Engineer: The target is a DUF2187 domain-containing protein from Bacilli, possibly just one domain of it. Its site is made of strands, neighboring loops and a little helix, and the binder is a nanobody.

The target sequence: MAFQPHEKEVSEFVAARYIGEWISFTRNGVDVNGTIFKIMDNSVIVEISPEDAKEIGAASNMTVISHKKYRIIEA

The starting nanobody: ELQLVESGGGLVQAGGSLTVSCAASGDTFDIKDMGWSRQAPGKERELVAEIWSGGSTSYADTVKGRFTISRDNAKNTLYLQMNSLKPEDTAMYYCAALVWRGGRRYTHWGQGTQVTVSG

Here is the predicted structure of the unmutated complex.
Amino acid sequence: MAFQPHEKEVSEFVAARYIGEWISFTRNGVDVNGTIFKIMDNSVIVEISPEDAKEIGAASNMTVISHKKYRIIEA
Amino acid sequence: ELQLVESGGGLVQAGGSLTVSCAASGDTFDIKDMGWSRQAPGKERELVAEIWSGGSTSYADTVKGRFTISRDNAKNTLYLQMNSLKPEDTAMYYCAALVWRGGRRYTHWGQGTQVTVSG
């Protein structure tokens, strides 16, 4: 119990996500913006710009990131 | 402040074409990425098209080959040309912009423009 994350809060956070939502994360010391392409139980697949993909050394414009490692970009 | 105002929506026959526009005003200098999303009644919002600051574009599979996103940086206006329209394209279309200023990121949304495809 004490070492479990708050499953209800995590589930509510994930349930509020939607395809195309803009998010941000840091990879290899670079701040990256992306849009959610697919939502999985523990992570999202995000689409990023070709320029950012080159900067972080990614093999493609699609990358996976844990729900705990990205932030929503709000107004 | 940044403001986004969509226009150009309306009623169009299936198979027809329509262009919707998004005029950006106010603090437009730092706009980096822009996109179009849509939402039909009873459905979740869907990303339709996105254009990054470098000019690269991306489209949802449901609109590839029919829709074209473009941006006129001199006018700070985003466009979505919609061809071969189908009844399932009926939705409220929203413009969004990602702004980057001094290491801070902001997302701004317009209020939407309705596109209705009959037939």

Analyst: Every structure and change in binding here is a computational prediction, and none is measured. Residues are numbered sequentially along each chain, not by an antibody scheme.

Engineer: What does p.Arg105Leu, in the binder's CDR3, do to the starting design?

Analyst: It is disfavored by the calculation. A long, positive side chain becomes a shorter hydrophobic one, but neither the start nor the variant has a reliable position on the target, so no contacts explain the result.

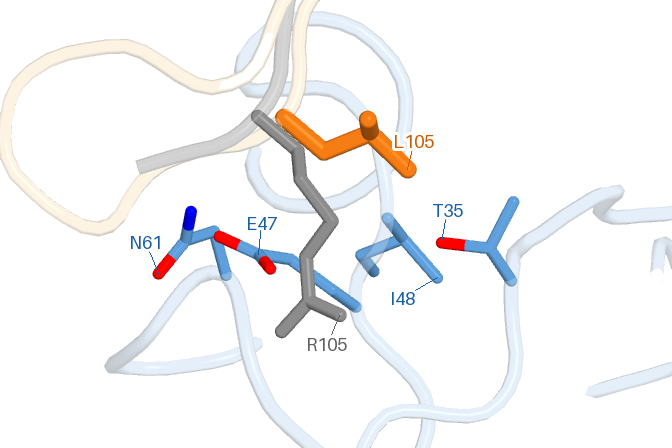
The edit p.Arg105Leu near target Thr35, Glu47, Ile48 and Asn61, with the old binder laid onto the new pose, the old side chain gray, the new one orange and target residues blue. These views use one predicted model apiece and draw its polar contacts as dashes; the text counts only contacts that most of the models share.

Engineer: How about p.Gly54Asn, in CDR2?

Analyst: That variant comes out behind the start in the prediction. Asparagine adds a polar side chain and restricts the backbone more than glycine does. With both poses uncertain, the cause stays open.

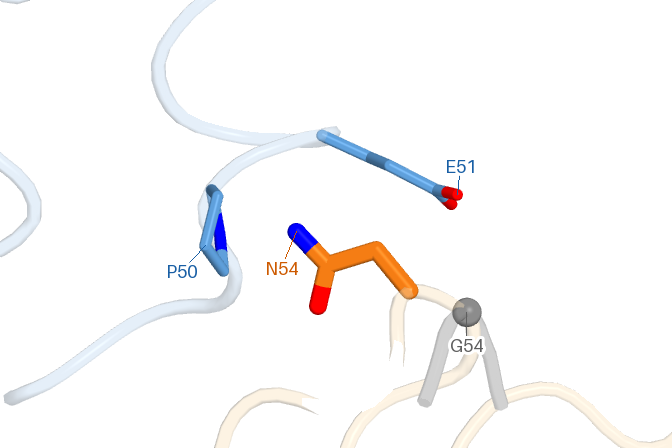
The edit p.Gly54Asn, with target Pro50 and Glu51.

Engineer: And p.Trp52Tyr, in the same loop?

Analyst: The modelled interaction gets weaker. The side chain stays aromatic but shrinks and gains a hydroxyl, and the binder still has no dependable placement.

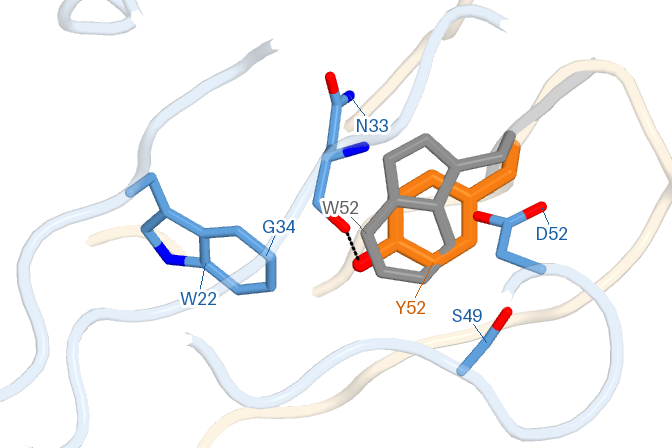
The edit p.Trp52Tyr near target Trp22, Asn33 and Ser49, with the old binder laid onto the new pose.

Engineer: What happens with p.Arg105Ser?

Analyst: It is less likely to bind than the start, by the model. Serine removes the charge and most of the side chain's length, and the docking remains unresolved.

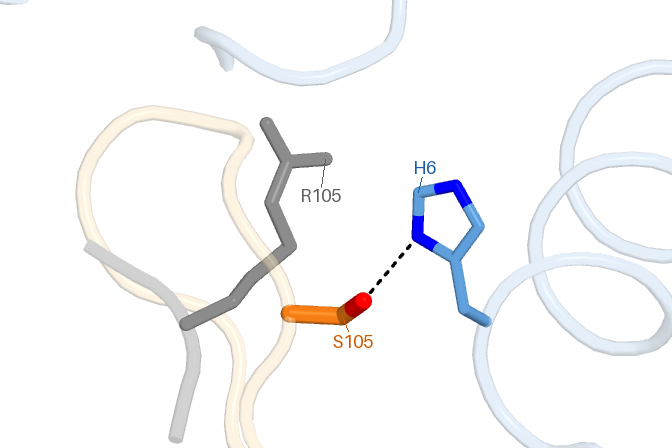
The edit p.Arg105Ser near target His6, with the old binder superimposed on the new pose.

Engineer: What about p.Ser58His, in CDR2?

Analyst: The calculation disfavors it. A small hydroxyl gives way to a bulkier imidazole ring, but the pose is too uncertain to say what either touches.

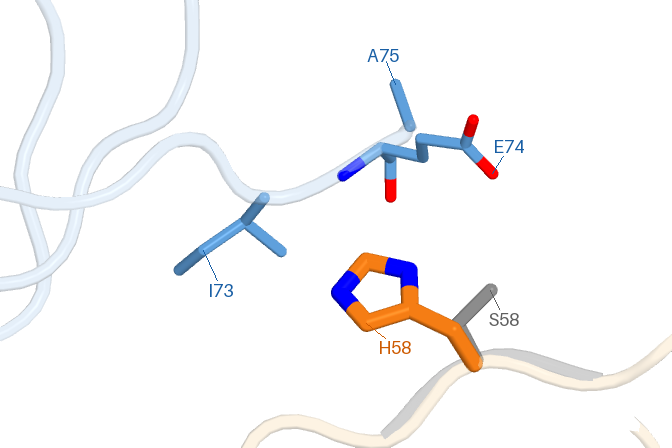
The edit p.Ser58His near target Ile73, Glu74 and Ala75, with the old binder laid onto the new pose.

Engineer: How does p.Arg105Tyr fare?

Analyst: It falls behind the start in the prediction. Tyrosine offers a flat, neutral surface in place of a charge, yet the complex remains poorly defined.

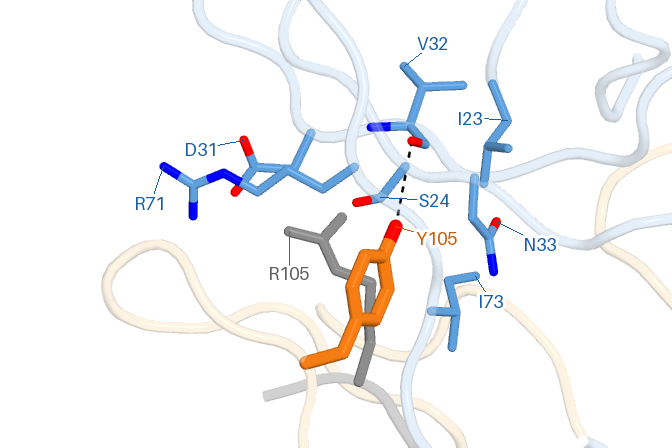
The edit p.Arg105Tyr, with target Asp31, Asn33, Arg71 and Ile73.

Engineer: And a smaller ring there, p.Arg105His?

Analyst: This is predicted to destabilize the complex, again with no trustworthy contacts to interpret. The starting design is still the running best.

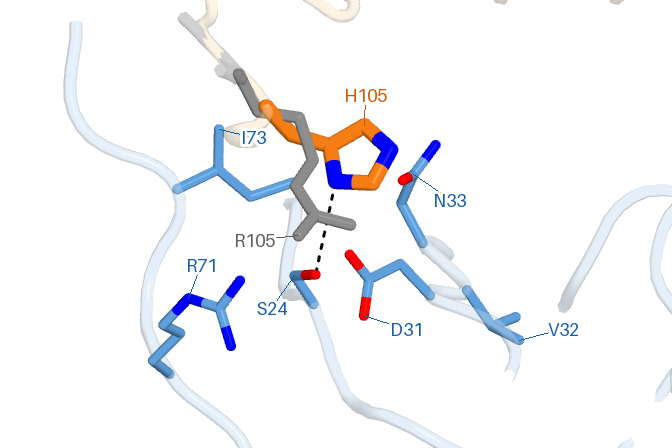
The edit p.Arg105His, with target Asp31, Asn33, Arg71 and Ile73.

Engineer: What does p.Thr107Gln do, further along CDR3?

Analyst: It is favored by the calculation and becomes the running best. The binder now has a well-defined pose. Its Gln107 rests against target Trp22 and Ile73 and hydrogen bonds to the backbone of Ile73, while its own backbone bonds to that of target Glu74. Glutamine reaches further than threonine, which plausibly lets it lie along those hydrophobic side chains and still bring its amide to the target's main chain.

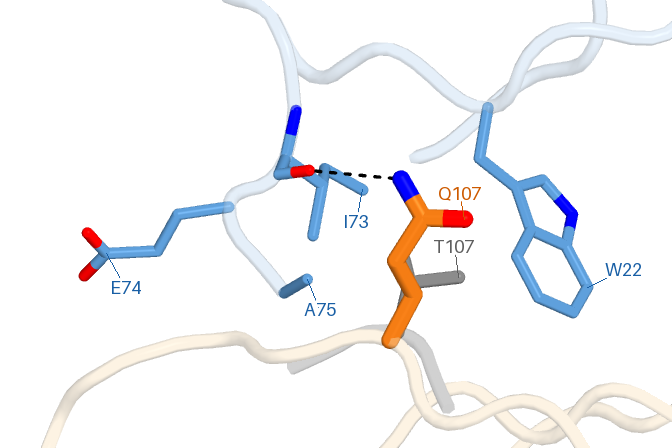
The edit p.Thr107Gln, with target Trp22, Ile73, Glu74 and Ala75.

Engineer: With Gln107 carried forward, what about p.Asp33Asn in CDR1?

Analyst: The modelled interaction weakens. Binder Asp33 only grazes target Trp22 and Asn33, yet with its neutral counterpart the pose becomes uncertain. Such light contacts do not explain that, though the charge may matter to the binder's own loop arrangement.

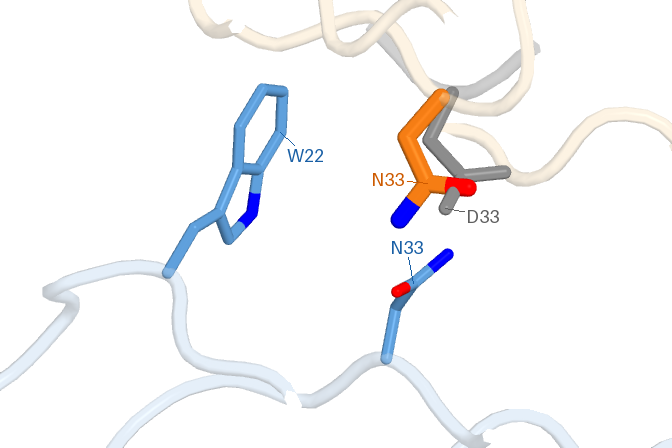
The binder edit p.Asp33Asn, with target Trp22 and Asn33.

Engineer: What about p.Gly54Ile?

Analyst: It is far less likely to bind, by the model. Binder Gly54 just brushes target Glu51, and with isoleucine the binder loses its defined placement. Since asparagine is also disfavored here, this part of CDR2 may need glycine's small size or backbone freedom.

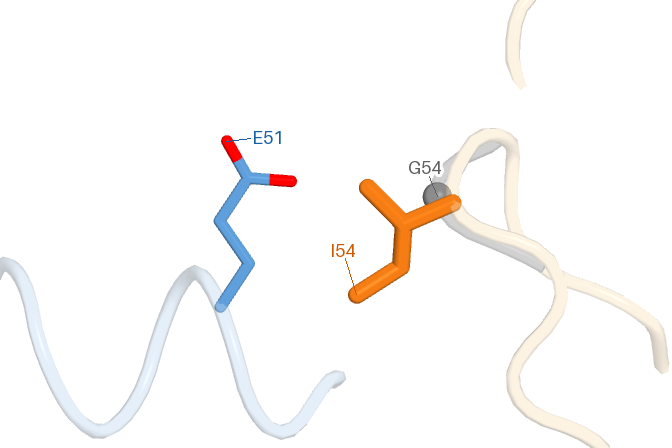
The edit p.Gly54Ile, with target Glu51.

Engineer: How does p.Arg105Leu fare on the design carrying Gln107?

Analyst: It comes out far ahead in the prediction and joins the running best. Binder Arg105 forms a salt bridge with target Asp31 and a hydrogen bond with target Asn33, but also sits near the like charge of target Arg71. Leucine gives up those bonds and lies against target Asn33 and Ile73, while binder Lys32 picks up a hydrogen bond to that same Asn33.

Relief of repulsion together with new hydrophobic contact is a reasonable reading. The same edit is disfavored in the starting design, so its value appears to depend on Gln107, perhaps because that residue holds CDR3 in place.

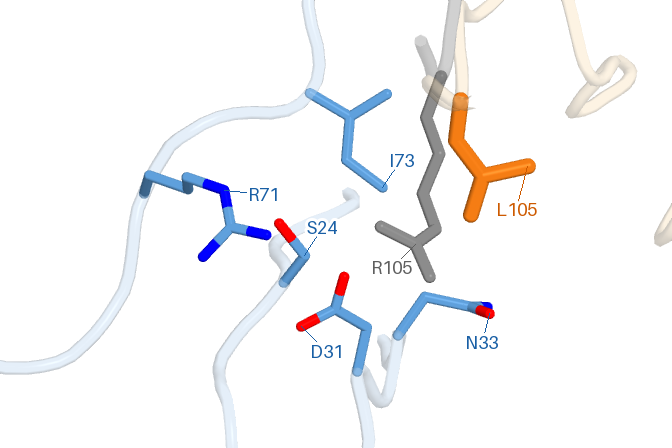
The edit p.Arg105Leu, with target Asp31, Asn33, Arg71 and Ile73.

Engineer: Keeping Leu105 and Gln107, what does p.Ala96Val do at the base of CDR3?

Analyst: It is predicted to destabilize the complex greatly. Both alanine and valine contact target Trp22, but with valine the pose shifts and binder Lys32 loses its hydrogen bond to target Asn33. There is probably too little room for a branched side chain, so the extra bulk moves the binder.

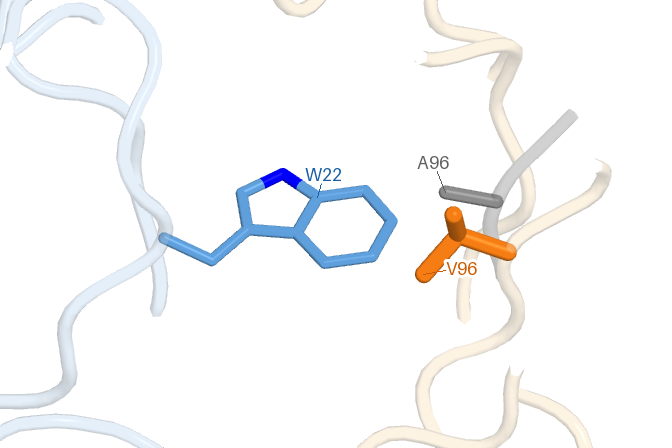
The edit p.Ala96Val, with target Trp22.

Engineer: And p.Trp52Tyr on this running best?

Analyst: The calculation strongly disfavors it. Binder Trp52 spreads across target Glu47, Ile48, Ser49 and Pro50. Tyrosine keeps the rest of that stretch but loses Glu47, which suggests that its single ring cannot stand in for the broad indole.

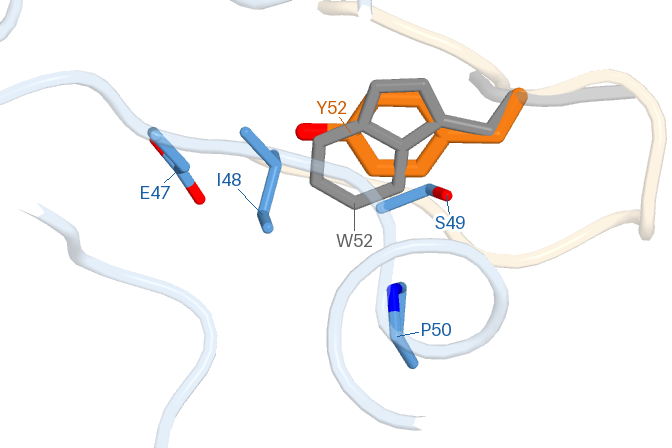
The edit p.Trp52Tyr, with target Glu47, Ile48, Ser49 and Pro50.

Engineer: What is the effect of p.Ser58Arg?

Analyst: The prediction is essentially unchanged, so serine stays. Binder Ser58 hydrogen bonds to target Glu47, whereas arginine lies against it and forms a salt bridge. The cost of stripping water from the charges and ordering a long side chain may cancel the added attraction.

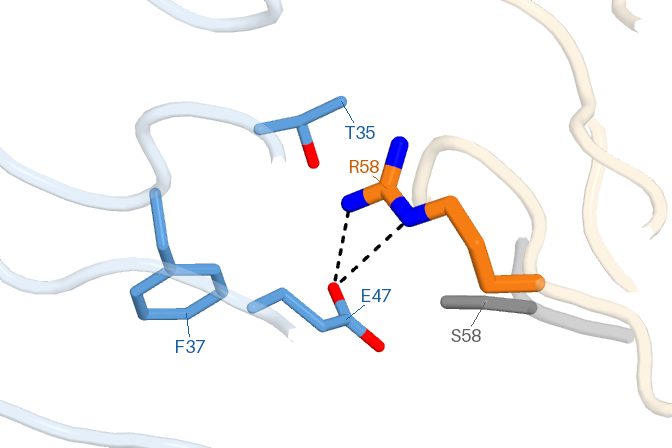
The edit p.Ser58Arg, with target Thr35, Phe37 and Glu47.

Engineer: How about p.Trp52Ser?

Analyst: The modelled interaction gets much weaker, and the binder can no longer be placed reliably. Serine has little surface to offer the target stretch from Glu47 to Pro50 that tryptophan covers. Taken with the tyrosine variants, this points to binder Trp52 as an anchor.

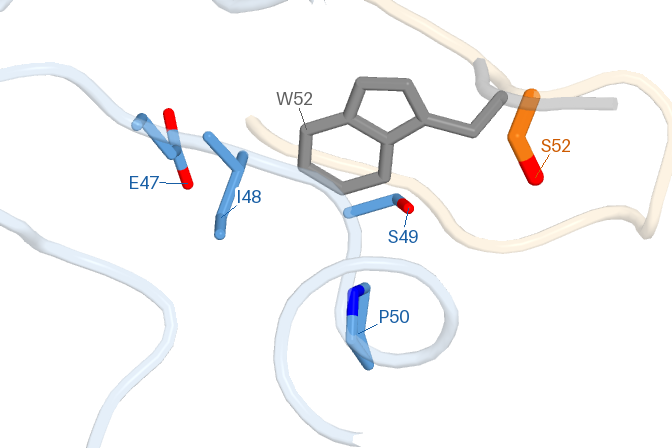
The edit p.Trp52Ser near target Glu47, Ile48, Ser49 and Pro50, with the variant laid onto the earlier design's pose.

Engineer: What does p.Glu50Asn do, also in CDR2?

Analyst: The variant is more likely to bind, by the model, and becomes the running best. Binder Glu50 hydrogen bonds to target Trp22, while Asn50 bonds to target Thr35 and Glu47. A neutral amide can donate a hydrogen bond to a carboxylate, as a charged glutamate cannot, which probably suits this acidic spot.

Other contacts adjust too. Binder Asp33 settles against target Trp22, and framework Glu44 and Arg45 meet target Ile19. Binder Lys32 and Asp33 lose their hydrogen bonds to target Asn33, and binder Leu47 leaves target Gly20. The predicted gain may reflect this whole rearrangement.

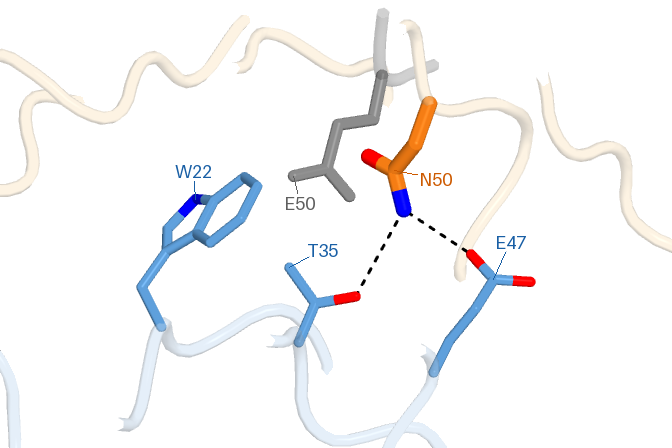
The edit p.Glu50Asn, with target Trp22, Thr35 and Glu47.

Engineer: With Asn50 kept as well, what about p.Gln107Tyr?

Analyst: It comes out far behind in the prediction. In the running best, binder Gln107 hydrogen bonds to target Tyr18 and to the backbone of target Trp22 and Ile73. Tyrosine keeps the main-chain bond to target Glu74 and lies along target Ile73, Glu74 and Ala75, but loses those other bonds and the Trp22 contact.

Binder Glu44, Arg45 and Leu47 also part from target Ile19, although Leu47 regains target Gly20 and binder Asn50 meets target Trp22. Added ring surface seems a poor substitute for the amide's hydrogen bonds.

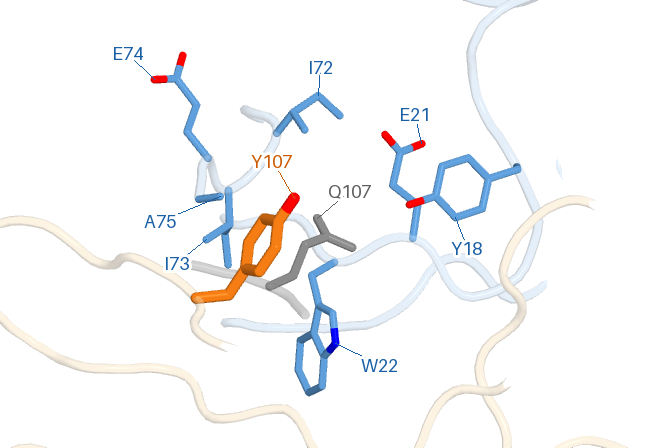
The edit p.Gln107Tyr, with target Tyr18, Trp22, Ile73, Glu74 and Ala75.

Engineer: Which design is best overall?

Analyst: The one carrying p.Glu50Asn/p.Arg105Leu/p.Thr107Gln. It is far ahead of the start in the prediction, with a confidently modelled interface.

Its sequence: ELQLVESGGGLVQAGGSLTVSCAASGDTFDIKDMGWSRQAPGKERELVANIWSGGSTSYADTVKGRFTISRDNAKNTLYLQMNSLKPEDTAMYYCAALVWRGGRLYQHWGQGTQVTVSG

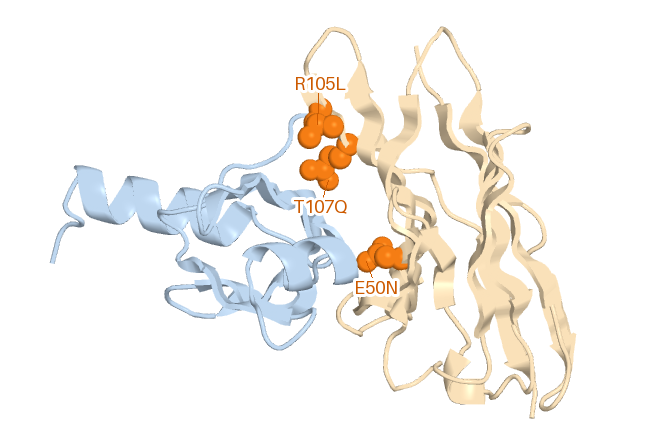
The whole final complex, with the target pale blue, the binder pale orange and the side chains that differ from the start as orange spheres.

Engineer: So what does this target want from a binder?

Analyst: In CDR3, the predictions favor glutamine at 107, bonding to target Tyr18 and the target backbone, with hydrophobic side chains nearby. Binder Leu98 covers target Trp22 and Ile73, and leucine at 105 is preferred to arginine once Gln107 is present.

In CDR2, they favor tryptophan at 52, across target Glu47 to Pro50, and a neutral amide at 50, facing target Thr35 and Glu47. Binder position 58 accepts serine or arginine. Binder Ser56 bonds to target Glu51, and the framework extends the interface, with Leu47 on target Ile19 and Phe37 and Trp109 on target Tyr18. No variant tests those binder residues or Leu98.

The predictions argue against a smaller side chain at binder position 52, added bulk at Gly54 or Ala96, asparagine in place of Asp33, and threonine or tyrosine at 107.